Side-chain replacements in a minibinder for 2-C-methyl-D-erythritol 2,4-cyclodiphosphate synthase

The target was 2-C-methyl-D-erythritol 2,4-cyclodiphosphate synthase from Xanthomonas campestris pv. campestris.

Target sequence: MSFNFRIGQGYDVHAFGPGDHLMLGGVRMAHSHGVLAHSDGDVVLHALCDAMLGGLALGDIGVHFPPSDARWKGADSAQFVQHCDQLLRDRGWRVGNADITVICERPKVGPHALAMRERIAGLLAIELDAVSVKATTSEKLGFTGRSEGIAAQAAVLLGKIAA

Starting binder sequence: LTAADRAWLNSPLFRRQKALTEEAVREGDPSILEQLAPVISEDVLEFLISVKYNTRAKLERGDKGFSASDYIRRQLLNLWRYFRQ

Backbone model:
Amino acid sequence: MSFNFRIGQGYDVHAFGPGDHLMLGGVRMAHSHGVLAHSDGDVVLHALCDAMLGGLALGDIGVHFPPSDARWKGADSAQFVQHCDQLLRDRGWRVGNADITVICERPKVGPHALAMRERIAGLLAIELDAVSVKATTSEKLGFTGRSEGIAAQAAVLLGKIAA
Amino acid sequence: LTAADRAWLNSPLFRRQKALTEEAVREGDPSILEQLAPVISEDVLEFLISVKYNTRAKLERGDKGFSASDYIRRQLLNLWRYFRQ
Repeated sequence: MSFNFRIGQGYDVHAFGPGDHLMLGGVRMAHSHGVLAHSDGDVVLHALCDAMLGGLALGDIGVHFPPSDARWKGADSAQFVQHCDQLLRDRGWRVGNADITVICERPKVGPHALAMRERIAGLLAIELDAVSVKATTSEKLGFTGRSEGIAAQAAVLLGKIAA
Repeated sequence: LTAADRAWLNSPLFRRQKALTEEAVREGDPSILEQLAPVISEDVLEFLISVKYNTRAKLERGDKGFSASDYIRRQLLNLWRYFRQ
């Protein structure tokens, strides 16, 4: 008997840079910094893409959306999620649920969690209670604790679409 | 809603935060929210600015059935609940 589900996991990091906002989970957050990135720098959506691709052993976001590909220059990270979702569906899979942790000292991500869950659930066409977003600090330890950058982890369960 | 939630939703500070956020959305001007700086924390001000921009983005996407007023109310309630805990 084969399993009709798979797990995938992703992890992404961006350094802080000049700017006045971040994009996290498709939600704009005012902040005294931005991030250094070729796209909108949405570390949450990037980790989610890696999780989706990883569940089917399709590599990572860099393989599918290389910085050198003009098609993706300036692209909104939500577009990457939508392409990954279509890739899964073309192969007979879909995201069942997603579990996301954001690691940073600032900004305070917790108050934005509902908005991020709503955006991601919409992008994946799944129920709100199938998307979890949690935030934590690094207790002032390491690069996230020193406010040098922001990290995200994502895990997904993929389900086989019934024939 | 708890009794504490309802008391917050009826408070003068909540009403002012909501009204100024709605105005900032209508005018396309986050500096309107600076009026709150003497009475709220920097974290709360950053959150309200974020809500202004995200409300505008949802309006521009044309999400079916979207109410800016209801969205803003819900975001402000979530913020208050977050800091109360």

All structures and binding effects described here were computed rather than measured.

The first mutant changed the binder's threonine 2 to aspartate and tyrosine 53 to leucine, and its predicted affinity was lower than that of the starting design. Thr2, in a loop, had made no lasting contact, whereas Tyr53 in helix 4 had rested against target Arg28. The mutant could not be placed reliably on the target. Losing a flat ring beside the arginine was a plausible cause, but the replacements were not tested separately.

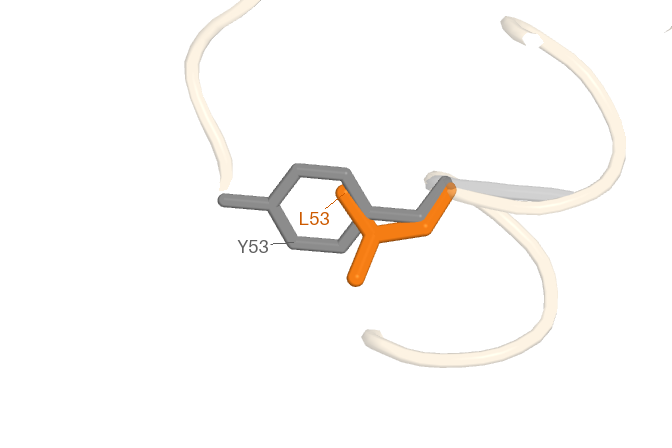
Binder tyrosine 53 to leucine, with the old binder overlaid on the new pose, the old side chain gray and the new one orange; target residues, blue in close-ups, are too distant to be drawn here. Throughout, dashed lines are the polar contacts of just the one model drawn; a bond that most other predictions lack is treated as absent in the text.

Changing glutamate 46 to leucine in the starting design had a negative predicted effect. From helix 4, Glu46 had only grazed target Ala30, His31, Ser32 and Arg106, and with leucine the binding arrangement became uncertain. The carboxylate may have been useful near Arg106 in this sequence, although such faint contacts did not settle the cause.

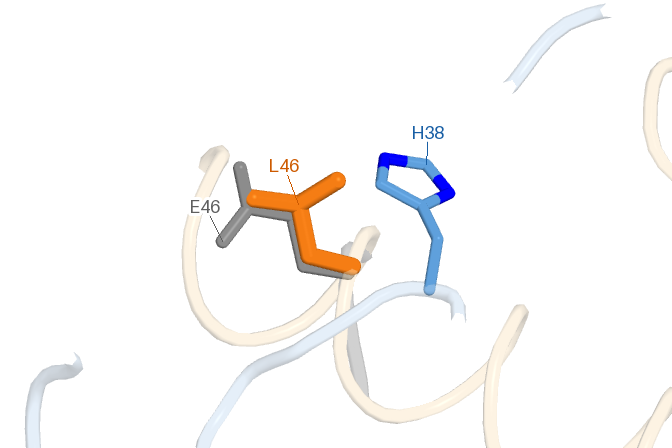
Binder glutamate 46 to leucine, with the old binder overlaid on the new pose and target His38 drawn.

The replacement of phenylalanine 47 to histidine was expected to reduce affinity relative to the starting design. Phe47, in helix 4, had lain against target Pro111 and His112, and the mutant had no well-defined position. A smaller, more polar ring was probably a poorer partner for the nonpolar face of the proline.

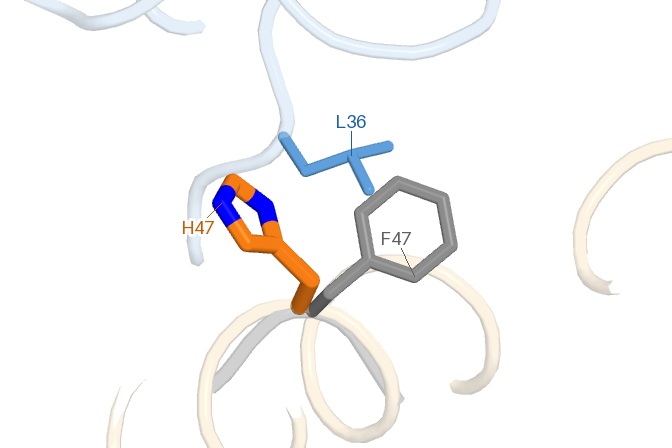
Binder phenylalanine 47 to histidine, with the old binder overlaid on the new pose and target Leu36 drawn.

With lysine 58 changed to tyrosine, predicted affinity was higher, and this mutant became the running best. Neither side chain at this helix 4 position touched the target consistently, so the contacts did not explain the gain. An indirect effect on the binder's own structure was possible.

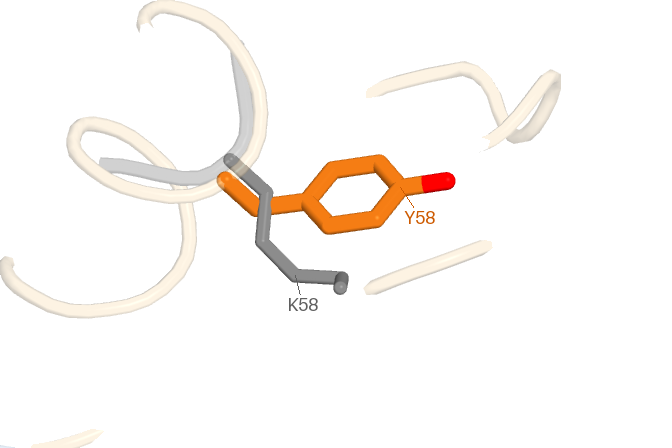
Binder lysine 58 to tyrosine, with no target residue near enough to be drawn.

The next mutant kept Tyr58 and changed phenylalanine 47 to valine, with a negative predicted effect. Valine still met target Pro111 but no longer reached His112. Binder Asn54, Asn78 and Leu79 also lost their packing against target Arg28, Leu114 and Pro111, respectively, although binder Asp43 gained packing and a salt bridge with target Lys108. The short, branched side chain appeared to loosen the fit well beyond its own position.

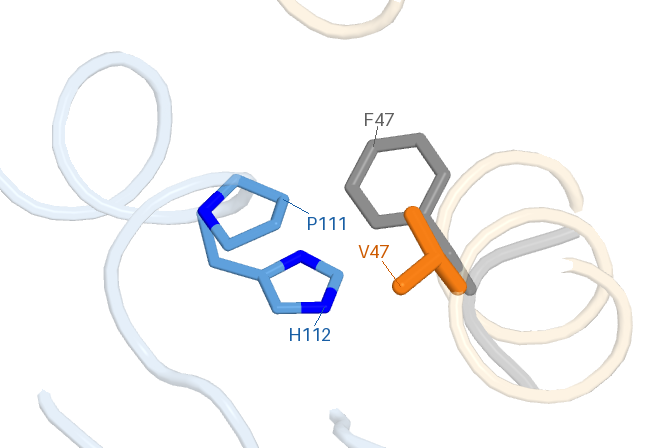
Binder phenylalanine 47 to valine, with target Pro111 and His112.

When glutamine 17 to methionine was combined with leucine 79 to alanine, predicted affinity was far lower than for the running best. Gln17 in helix 2 had no regular partner on the target, while Leu79 in helix 5 had leaned on target Pro111. No dependable complex emerged. Stripping nonpolar surface from beside the proline seemed the likelier cause, though a contribution from methionine could not be excluded.

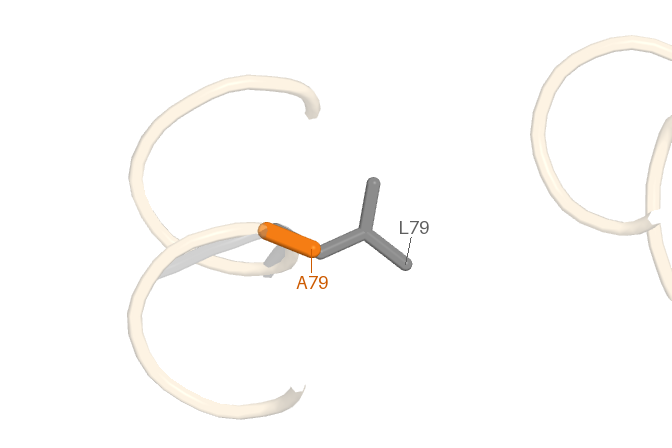
Binder leucine 79 to alanine, with the old binder overlaid on the new pose and no target residue near enough to be drawn.

Changing arginine 61 to aspartate was expected to reduce affinity sharply. Arg61 in helix 4 had pressed against target Arg119 despite their shared positive charge. Aspartate offered a complementary charge, yet the mutant's placement was unreliable. Its short side chain may have given up the packing without reaching far enough to make a good ion pair.

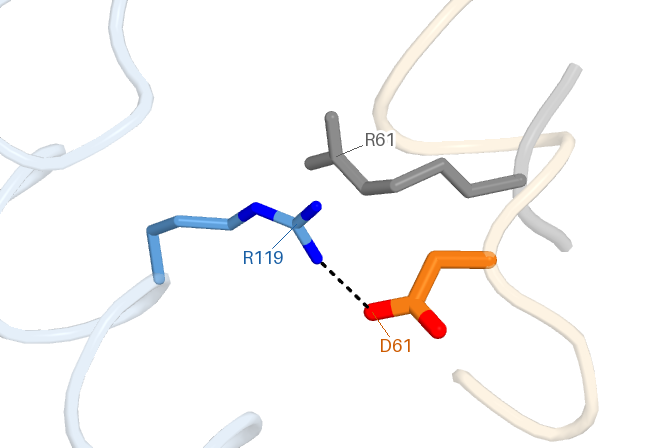
Binder arginine 61 to aspartate, with target Arg119.

Aspartate 43 to glutamine left predicted affinity about the same, and the running best was retained. Asp43 in helix 4 had formed a salt bridge with target Arg106, which the neutral glutamine merely brushed. Binder Ile49 and Asn78 also lost their packing against target Ala30 and Leu114, respectively. The salt bridge thus seemed dispensable here, as ion pairs competing with water often are.

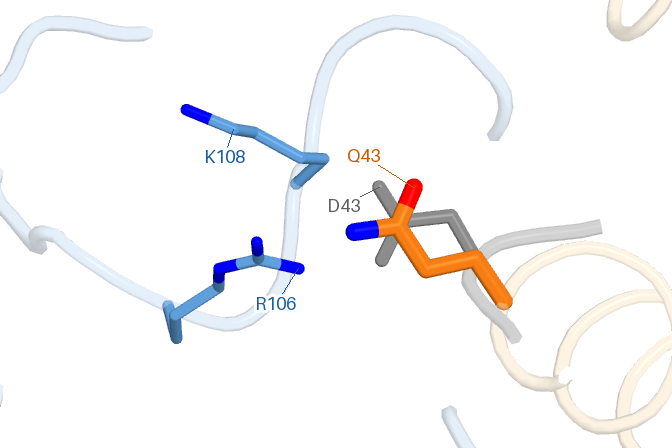
Binder aspartate 43 to glutamine, with target Arg106 and Lys108.

Pairing aspartate 43 to glutamine with lysine 64 to arginine had a strongly negative predicted effect. Asp43 had paired with target Arg106, the binder's loop residue Lys64 had made no persistent contact, and the mutant had no convincing position on the target. Because glutamine alone had been tolerated, the result implicated Arg64, by itself or in combination, for reasons the contacts did not reveal.

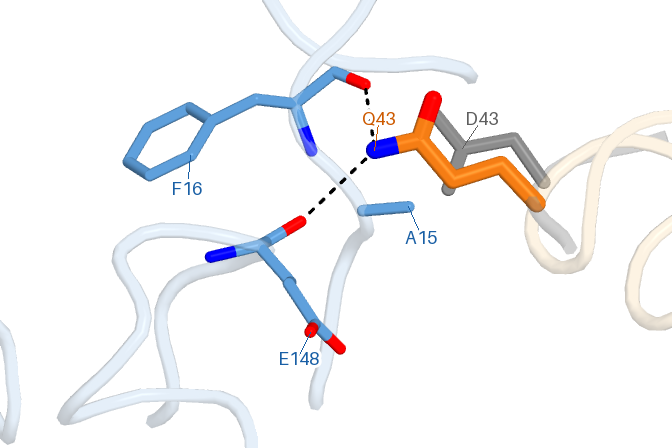
Binder aspartate 43 to glutamine, with the old binder overlaid on the new pose and target Ala15, Phe16 and Glu148 drawn.

For tyrosine 53 to tryptophan, predicted affinity was much lower than for the running best. Tyrosine had lain against target Arg28, whereas the tryptophan mutant could not be positioned with confidence. Aromatic character alone was apparently insufficient: the larger double ring may have fitted poorly, or the tyrosine hydroxyl may have mattered.

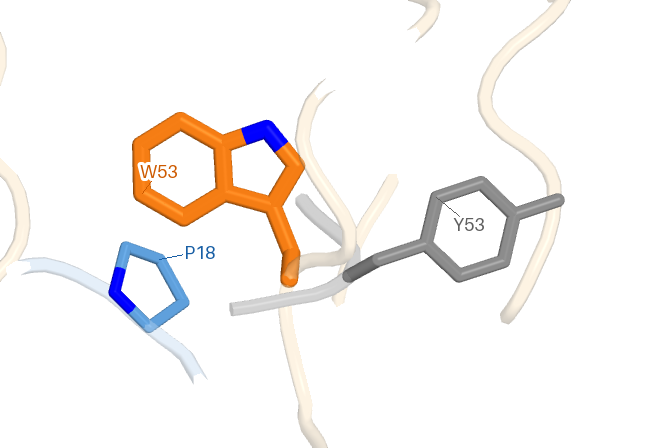
Binder tyrosine 53 to tryptophan, with the old binder overlaid on the new pose and target Pro18 drawn.

Together, glutamate 46 to leucine and asparagine 78 to histidine were expected to enhance affinity, and both joined Tyr58 in the running best. Position 46 exchanged the salt bridge it had by then formed with target Arg106 for nonpolar contact with target Ala30. In helix 5, Asn78 had hydrogen-bonded to the backbone of target Pro111 and touched Leu114. Histidine preserved these interactions, adding packing against Pro111 and a hydrogen bond to the backbone of target Gly110. Binder Asp43 also settled against target Lys108. Since Leu46 had been unfavorable in the starting design, its value probably depended on His78, Tyr58 or both.

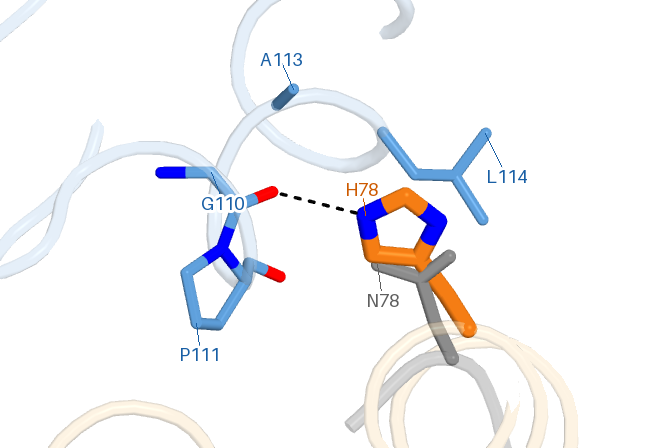
Binder asparagine 78 to histidine, with target Gly110, Pro111, Ala113 and Leu114.

Returning leucine 46 to glutamate had a large negative predicted effect, so leucine stayed. Without its contact to target Ala30, the binder's placement became doubtful. His78 therefore could not account for the preceding gain alone, and the two replacements seemed to support each other.

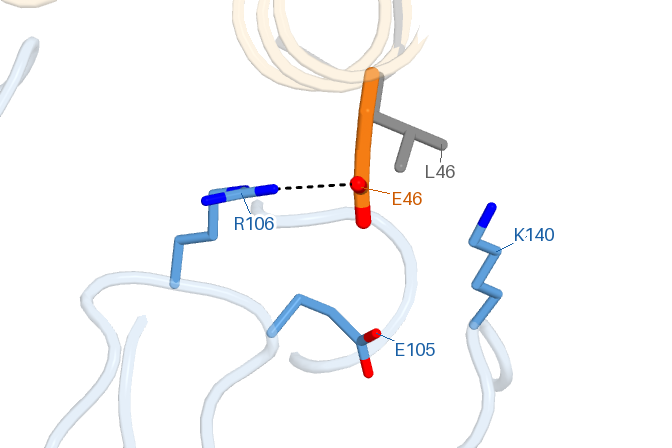
Binder leucine 46 to glutamate, with the old binder overlaid on the new pose and target Glu105, Arg106 and Lys140 drawn.

Changing arginine 61 to glutamate had a positive predicted effect, and the replacement entered the running best. A close approach of like charges gave way to a salt bridge with target Arg119. Binder Gln75 gained a hydrogen bond to the backbone of target Ala115, while binder Asp43 lost its packing against target Lys108. Glutamate's extra methylene may have supplied the reach that aspartate lacked, although aspartate had been tried without Leu46 and His78, so length was not the only difference.

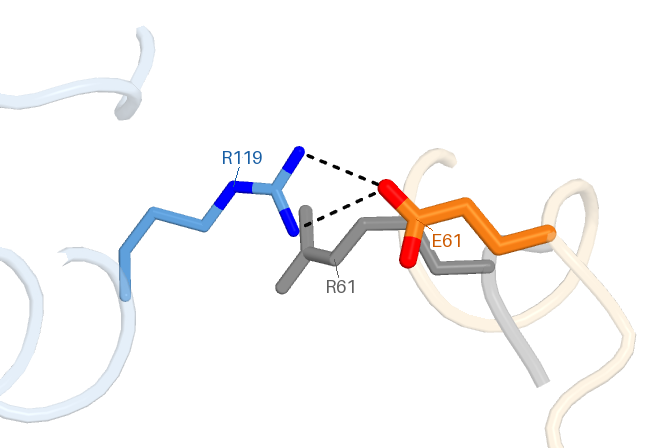
Binder arginine 61 to glutamate, with target Arg119.

In this running best, phenylalanine 47 to valine was expected to reduce affinity greatly. The ring had still covered target Pro111 and His112, and no trustworthy arrangement was found with valine. Gains elsewhere had apparently not relieved the need for a broad nonpolar side chain here, and Phe47 was kept.

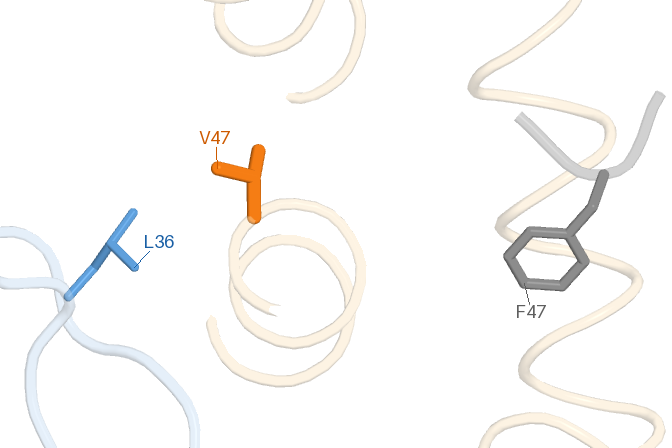
Binder phenylalanine 47 to valine, with the old binder overlaid on the new pose and target Leu36 drawn.

The best design overall carried glutamate 46 to leucine, lysine 58 to tyrosine, arginine 61 to glutamate and asparagine 78 to histidine. Its predicted affinity was far higher than that of the starting design, and its interface was modelled with moderate confidence.

Final binder sequence: LTAADRAWLNSPLFRRQKALTEEAVREGDPSILEQLAPVISEDVLLFLISVKYNTRAYLEEGDKGFSASDYIRRQLLHLWRYFRQ

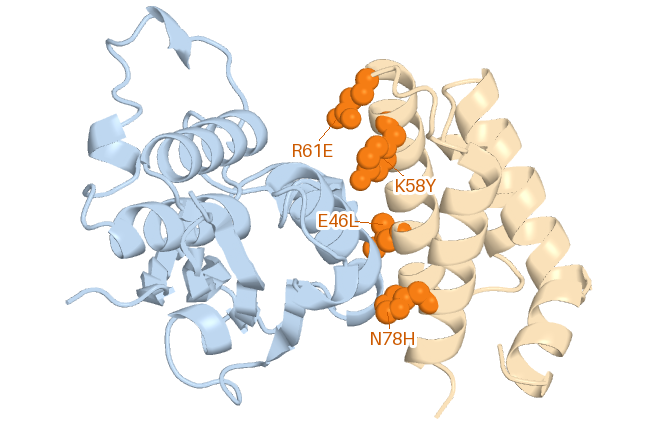
The whole final complex, with the target pale blue, the binder pale orange and the side chains that differ from the start as orange spheres.

The predictions favored a binder that surrounded target Pro111 with rings and nonpolar side chains, supplied by Phe47, His78, Leu79, Tyr82 and Phe83, with His78 also hydrogen-bonding to the target backbone at Gly110. Along the target strand, they favored binder Tyr53 against Arg28 and, given His78 and Tyr58 in the binder, Leu46 beside Ile49 against target Ala30. Binder Ser50 and Asn54, neither of them varied, bonded to that strand's backbone. Complementary charges completed the interface: binder Glu61 with target Arg119, binder Arg74 with target Glu118, and the seemingly less critical binder Asp43 with target Arg106 and Lys108. The predictions disfavored histidine or valine at binder position 47, tryptophan at 53, aspartate at 61, and glutamate at 46 alongside His78. Leucine at 53, alanine at 79 and arginine at 64 were also suspect, though each had appeared only in a double mutant.